# Fitting a minibinder to a winged helix protein

How does a small protein grip a surface where charged and nonpolar groups lie side by side? Arginines offer both charged tips and hydrocarbon stems, prolines and alanines offer small greasy patches, and any polar group that gets buried needs a partner to replace water. This is the problem posed by our target, a winged helix DNA-binding protein from Solirubrobacterales.

Target sequence: MLDDAVRASAVPDGLQAVDAEALVALAGFASGRRIEDLRGALALSQPGGAHLVSRLERAGLARRARDPDDGRGVLVHLTPAGRRAAERIVDARGAAIRELVGPLSDAEQRTLLRVLDRVLHEQTTGRLHARRICRMCDPDACGHPDRCPVTRRADEIEGATGIQR

The starting minibinder, 77 residues long: MIKQFKSLEEAKEYAEKAVDEIIKEYGLKRSDVEVDYFKDFDGNDYVYLWIDNKPRLVVIRIYPSGLLTITDYELIN

In silico complex, binder last:
């Protein structure tokens, strides 16, 4: 039900579901994201990651850039169209979730949030894992980075200064 | 380029002037450059200047503290 609604309302024409995930994952990294990090977050092989980025480029949603700090590195940046697509995906996911939990009382919703917060905190095993979890989240709603349970757990495990965005 | 301002507002004001200066330095008109404004998860403000005919992406990043950076990226065709 929820998964179907999110998938049906979010995927840009001519793109795969994993491409929508990539758009959301890239939206969190405004200084550009290394291809290796993107494909790791999506659990893709090197060719799978390269094909995905090529699909986004052909759709006008992303561009490759040389990493100025690492001459062999490749960064991926969202275009304005790619950013708008990512926003639509996040908004559609938020709308689907609100419809699903809307019948719950305020007290029930707060209880659900506490339970999910605990589960997400306990299930996070590191920064890379946190990035996979967070690709499905609205950071404004979860209070990233200060109140986000996933970010907080990743920081506990790896330290706040060990990861650059 | 890296510069610390007293306030976020001063950094934003500087950024708007920098956009015009960067476009001028490339010999272009404002209408020739796609400029994209957005904010990231950490509250940093960004201005992207897409200069496709060079091709370059110039990124102005403004931290909530008033720190401002400008980075020029070589786009890969």

Every structure and effect described here comes from computational prediction, with nothing measured. Each candidate carries substitutions in the binder and is compared with the parent sequence, the best design up to that point.

## Glu34 to Asp, Leu75 to Tyr, Ile76 to Val

Q: Are Glu34 to Asp, Leu75 to Tyr and Ile76 to Val together favourable or unfavourable for binding?

A: Strongly unfavourable, by prediction. In the parent sequence, Glu34 on strand 2 rests against target Pro80. In the binder's terminal loop, Leu75 meets target Arg63, while Ile76 pairs its backbone with target Arg64 and touches target Ala65, Arg66 and Val74. The candidate cannot be placed reliably, so we cannot assign blame.

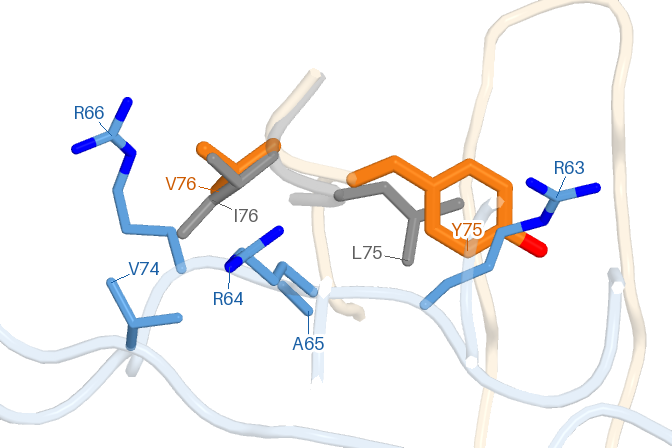
Ile76 to Val and Leu75 to Tyr, with old side chains gray, new ones orange, and target Arg63 through Arg66 and Val74 blue. These views use one predicted model apiece and draw its polar contacts as dashes; the text goes by what most predictions agree on, which may be fewer bonds.

## Trp50 to Ile

Q: True or false: compared with the parent sequence, Trp50 to Ile changes binding very little.

A: False; predicted binding deteriorates. From strand 3, tryptophan spans target Arg63, Leu78, Thr79 and Pro80. Isoleucine reaches only the proline, suggesting that this patch needs breadth as well as hydrophobicity.

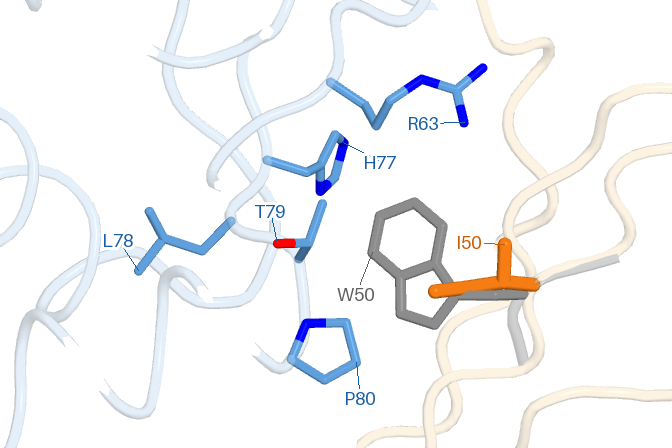
Trp50 to Ile beside target Arg63 and His77 through Pro80.

## Leu75 to Asn

Q: Which label fits Leu75 to Asn: beneficial, detrimental or neutral?

A: Detrimental, and the predicted loss is large. Leucine's contact with target Arg63 disappears and the binder shifts. New contacts form, including a salt bridge from binder Glu34 to target Arg84, but binder Glu74 and Ile76 lose their backbone hydrogen bonds to target Arg66 and Arg64. Leucine may hold its neighbours in register.

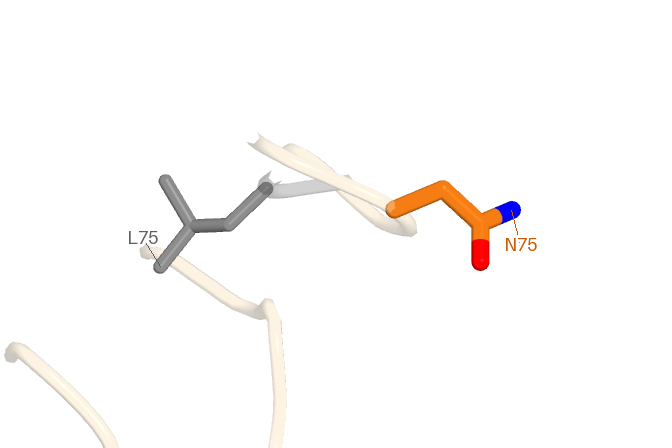
Leu75 to Asn, with the parent binder overlaid on the candidate's pose.

## Phe41 to Trp

Q: Would ordering Phe41 to Trp give us a better binder than we have now?

A: No, we expect an equivalent binder. This loop residue keeps target Pro139 and trades target Gly28 and His144 for Cys134. Either aromatic ring seems adequate, and phenylalanine stays.

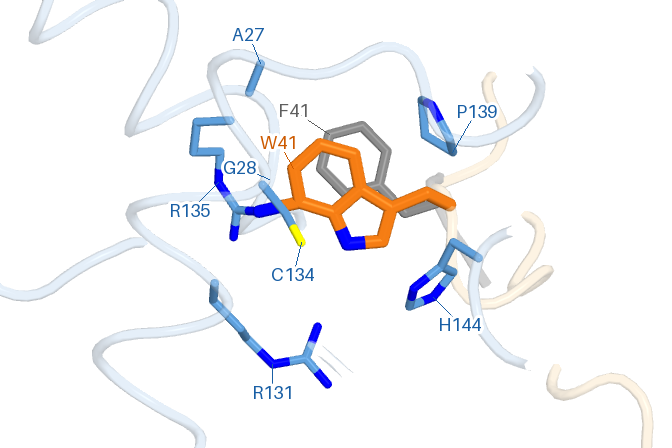
Phe41 to Trp among target residues including Gly28, Cys134, Pro139 and His144.

## Leu8 to Gln

Q: Is Leu8 to Gln favourable or unfavourable for binding?

A: Neither; it looks neutral in the prediction. This position in helix 1 makes no persistent target contact with either side chain. Leucine is retained.

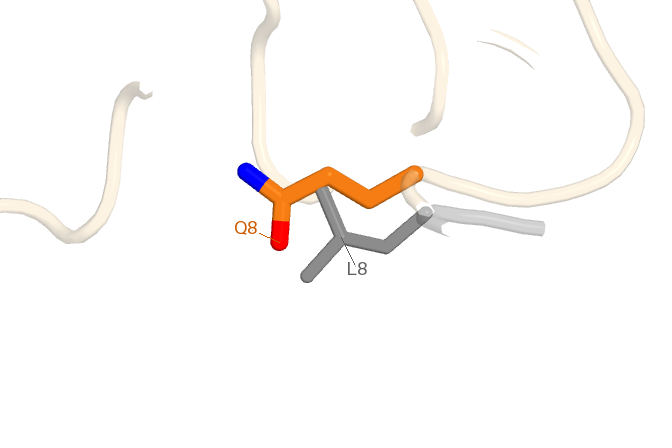
Leu8 to Gln, with no target residue near enough to show.

## Asp52 to Asn

Q: True or false: Asp52 to Asn makes little difference to binding.

A: False; modelled binding improves. Surprisingly, this loop position gives up a salt bridge to target Arg63 and finds no replacement. Elsewhere, binder Asp36 settles against target Arg83, binder Phe41 gains a backbone hydrogen bond to target Gly28, and binder Arg61 approaches the like charge of target Arg33. Perhaps the bridge did not repay the cost of stripping water from its charges, though the contacts leave the cause uncertain. Asn52 joins the parent sequence.

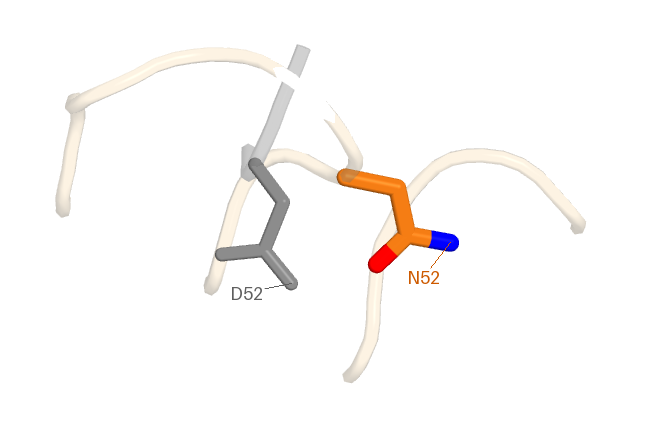
Asp52 to Asn, with the earlier binder overlaid on the candidate's pose.

## Phe38 to Trp, Val59 to Ser, Tyr73 to Trp

Q: Is the combination of Phe38 to Trp, Val59 to Ser and Tyr73 to Trp beneficial, detrimental or neutral?

A: Detrimental, as computed. Trp38 on strand 2 keeps target Arg83 and adds target Ala30 and Ser31. Ser59 on strand 4 loses valine's glancing contact with target His77. Trp73 on strand 5 covers the same residues as tyrosine. Serine might weaken the sheet, or the larger rings might fit awkwardly; added contacts guarantee nothing.

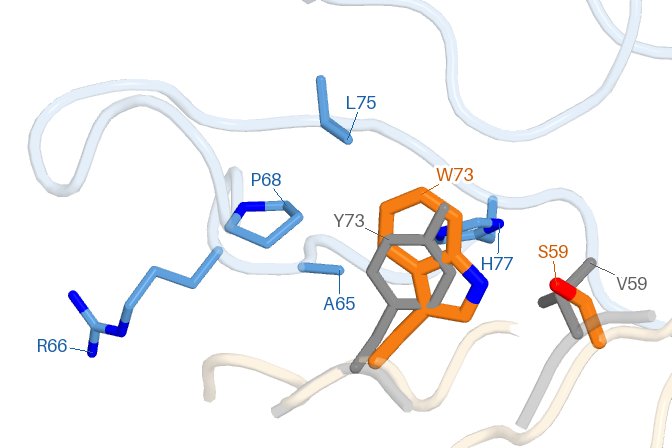
Tyr73 to Trp and Val59 to Ser, with target Ala65, Pro68, Leu75 and His77.

## Asp45 to Ala, Tyr48 to Lys, Tyr73 to Phe

Q: Would ordering Asp45 to Ala, Tyr48 to Lys and Tyr73 to Phe together give us a better binder?

A: Yes, a better binder is predicted. On strand 3, Tyr48 hydrogen-bonds to target Ser31 and His77, whereas Lys48 lies against target Ala30 and bonds to its backbone. A flexible amine is a natural partner for a backbone carbonyl. Phe73 preserves tyrosine's packing against target Ala65, Pro68, Leu75 and His77, and position 45 remains out of contact.

Binder Phe38 and Tyr46 also gain contact with target Ala30, while binder Phe41 leaves target Gly28 and binder Asp36 loses its packing against target Arg83. No single substitution can claim the credit, and all three are carried forward.

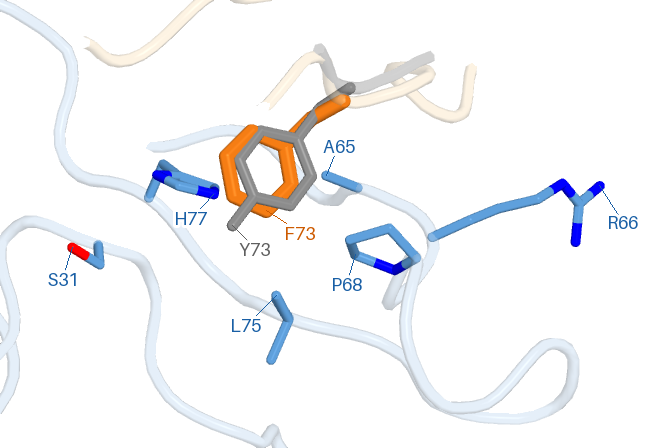
Tyr73 to Phe facing target Ala65, Pro68, Leu75 and His77.

## Tyr37 to Arg

Q: Would you call Tyr37 to Arg favourable or unfavourable?

A: Neither; the computed effect looks neutral. Tyrosine on strand 2 only grazes target Arg83, and arginine makes no lasting contact, so there is apparently little to lose. Tyrosine stays.

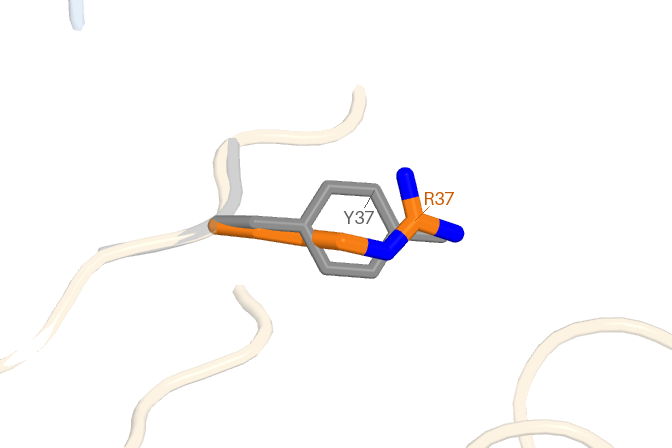
Tyr37 to Arg, with the parent binder superimposed on the candidate's pose.

## Leu75 to Asn in the current parent sequence

Q: True or false: in this background, Leu75 to Asn changes binding very little.

A: False; predicted binding deteriorates sharply. Leucine still leans on target Arg63, and with asparagine no dependable binding arrangement emerges. A small polar amide is probably a poor partner for the arginine's hydrocarbon stem.

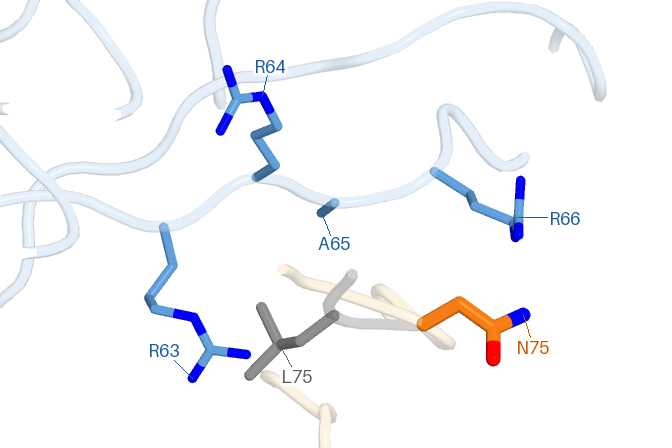
Leu75 to Asn laid onto the parent's pose, beside target Arg63 through Arg66.

## Lys29 to Asp, Lys48 to Tyr, Phe73 to Tyr

Q: Choose one label for Lys29 to Asp, Lys48 to Tyr and Phe73 to Tyr together: beneficial, detrimental or neutral.

A: Detrimental in the prediction. Tyr48 returns to target Ser31 and His77, abandoning target Ala30, which binder Phe38 also releases. Binder Phe41 regains target Gly28. Tyr73 keeps the same partners, and loop position 29 has none. This points toward Lys48 as useful, without isolating it.

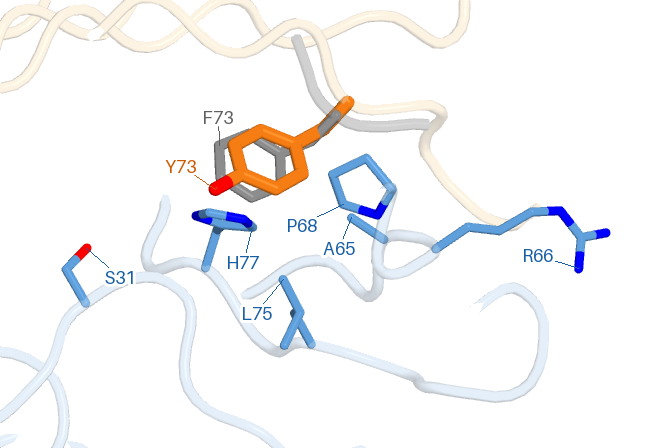
Phe73 to Tyr near target Ala65, Pro68, Leu75 and His77.

## Arg61 to Gln

Q: If we order Arg61 to Gln, do we get a better binder?

A: No, we expect a worse one. Arginine on strand 4 just brushes target Ser31 and Arg165. Glutamine forms a hydrogen bond to that serine, and binder Asn77 gains one to target Arg63. These contacts do not explain the decline.

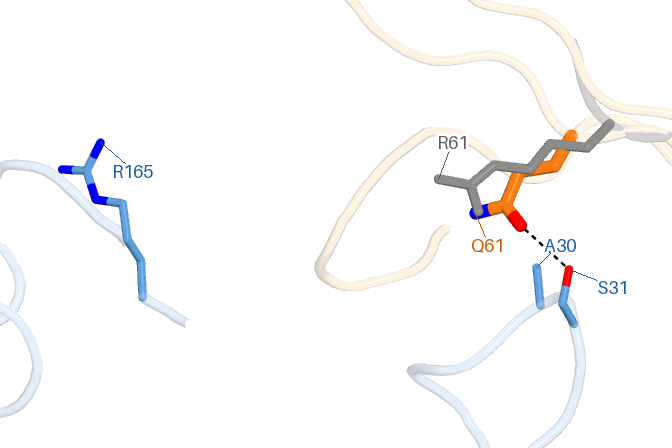
Arg61 to Gln with target Ala30, Ser31 and Arg165.

## Asp72 to Met

Q: Is Asp72 to Met favourable or unfavourable for binding?

A: Unfavourable, as modelled. Aspartate on strand 5 lightly touches target Pro68, while methionine finds no stable partner. Removing negative charge near an arginine-rich surface may matter, but no direct contact shows this.

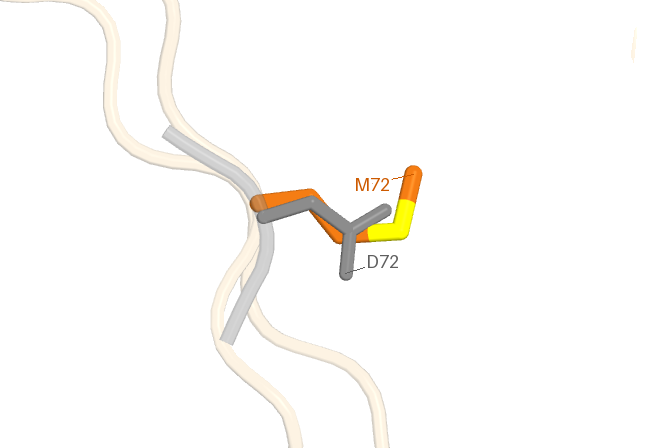
Asp72 to Met, with no target residue close enough to appear.

## Tyr46 to Phe, Lys48 to Arg, Leu75 to Phe

Q: True or false: Tyr46 to Phe, Lys48 to Arg and Leu75 to Phe together leave binding much as it is.

A: False; computed binding deteriorates greatly. Phe46 on strand 3 still meets target Ala30. Arg48 moves its hydrogen bond from the backbone of target Ala30 to that of target Leu78, bringing positive charge near target Arg83. Phe75 keeps target Arg63 and reaches target Ala65, which binder Phe73 loses. Repulsion and crowding are both plausible, and we cannot separate them.

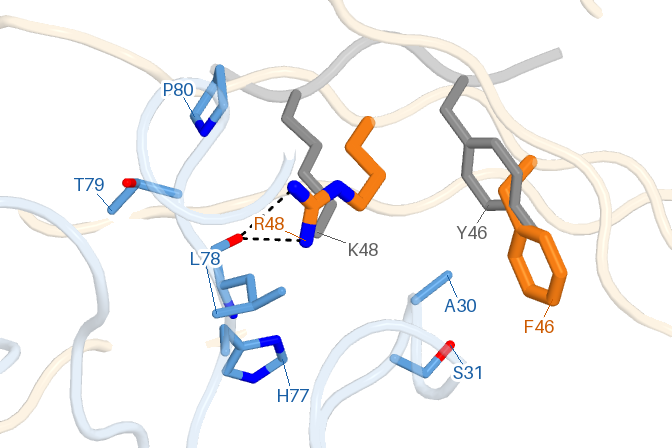
Lys48 to Arg and Tyr46 to Phe, with target Ala30, Ser31 and His77 through Pro80.

## Leu57 to Ile, Arg61 to Tyr, Phe73 to Lys

Q: Are Leu57 to Ile, Arg61 to Tyr and Phe73 to Lys jointly beneficial, detrimental or neutral?

A: Severely detrimental, by prediction. In the parent sequence, Leu57 on strand 4 and Phe73 both rest on target His77, while Arg61 sits at the fringe. The candidate has no trustworthy pose to inspect. Putting lysine over a largely nonpolar patch is a reasonable suspect, though the other substitutions may contribute.

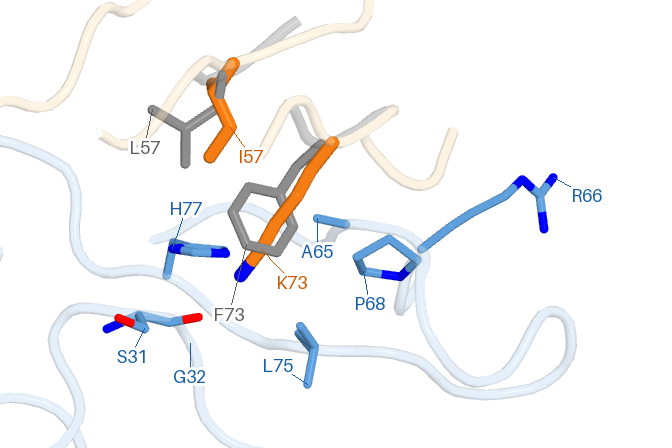
Phe73 to Lys and Leu57 to Ile laid onto the parent's pose, near target Ala65, Pro68, Leu75 and His77.

## Glu34 to His, Phe41 to Trp, Ile76 to Val

Q: Would ordering Glu34 to His, Phe41 to Trp and Ile76 to Val together give us a better binder?

A: No, a worse binder is predicted. His34 keeps target Pro80, and Trp41 keeps target Pro139 while exchanging target His144 for Gly28. Val76 preserves the backbone bond to target Arg64 but, being smaller, loses target Val74. Since Trp41 alone looks neutral in an earlier background, suspicion falls on positions 34 and 76.

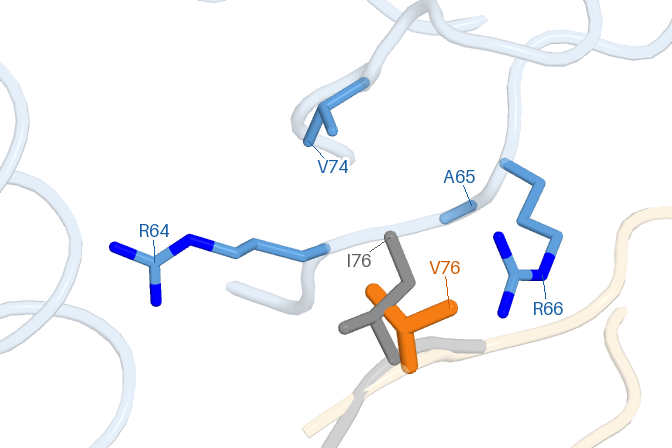
Ile76 to Val beside target Arg64, Ala65, Arg66 and Val74.

## What this target wants

The best design carries Asp45 to Ala, Tyr48 to Lys, Asp52 to Asn and Tyr73 to Phe. It is predicted to bind far better than the start, with a confidently modelled interface.

Final sequence: MIKQFKSLEEAKEYAEKAVDEIIKEYGLKRSDVEVDYFKDFDGNAYVKLWINNKPRLVVIRIYPSGLLTITDFELIN

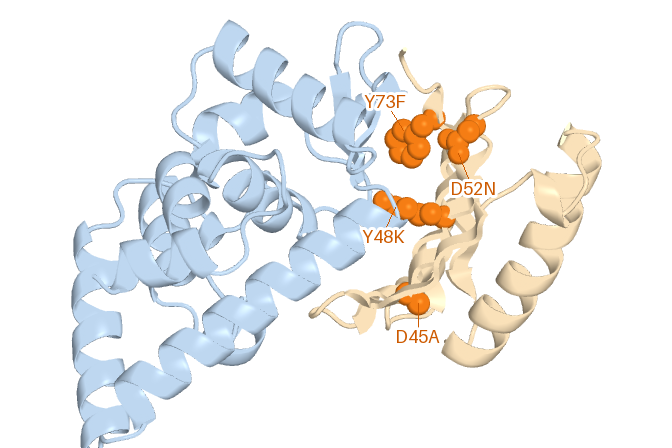
The final complex, with the target pale blue, the binder pale orange and side chains that differ from the start as orange spheres.

The predictions favour a binder whose Glu74 and Ile76 pair backbones with target Arg66 and Arg64, with leucine between them against target Arg63. They favour broad aromatic cover: binder Trp50 across target Arg63 and His77 through Pro80, and binder Phe73 over target Ala65, Pro68, Leu75 and His77.

Around target Ala30, the preferred arrangement has binder Lys48 bonding to the backbone, flanked by Phe38 and Tyr46, although that evidence comes from combined substitutions. Binder Asp36 supplies a salt bridge to target Arg83, and either phenylalanine or tryptophan serves at binder position 41. Neutral Asn52 is preferred to aspartate, while the binder's Arg61 and Asp72 are worth keeping despite their faint contacts.

Above all, the predictions argue against a small polar residue at binder position 75 and against shrinking Trp50. More tentatively, they discourage arginine at 48, lysine at 73, an aromatic ring at 75 and valine at 76.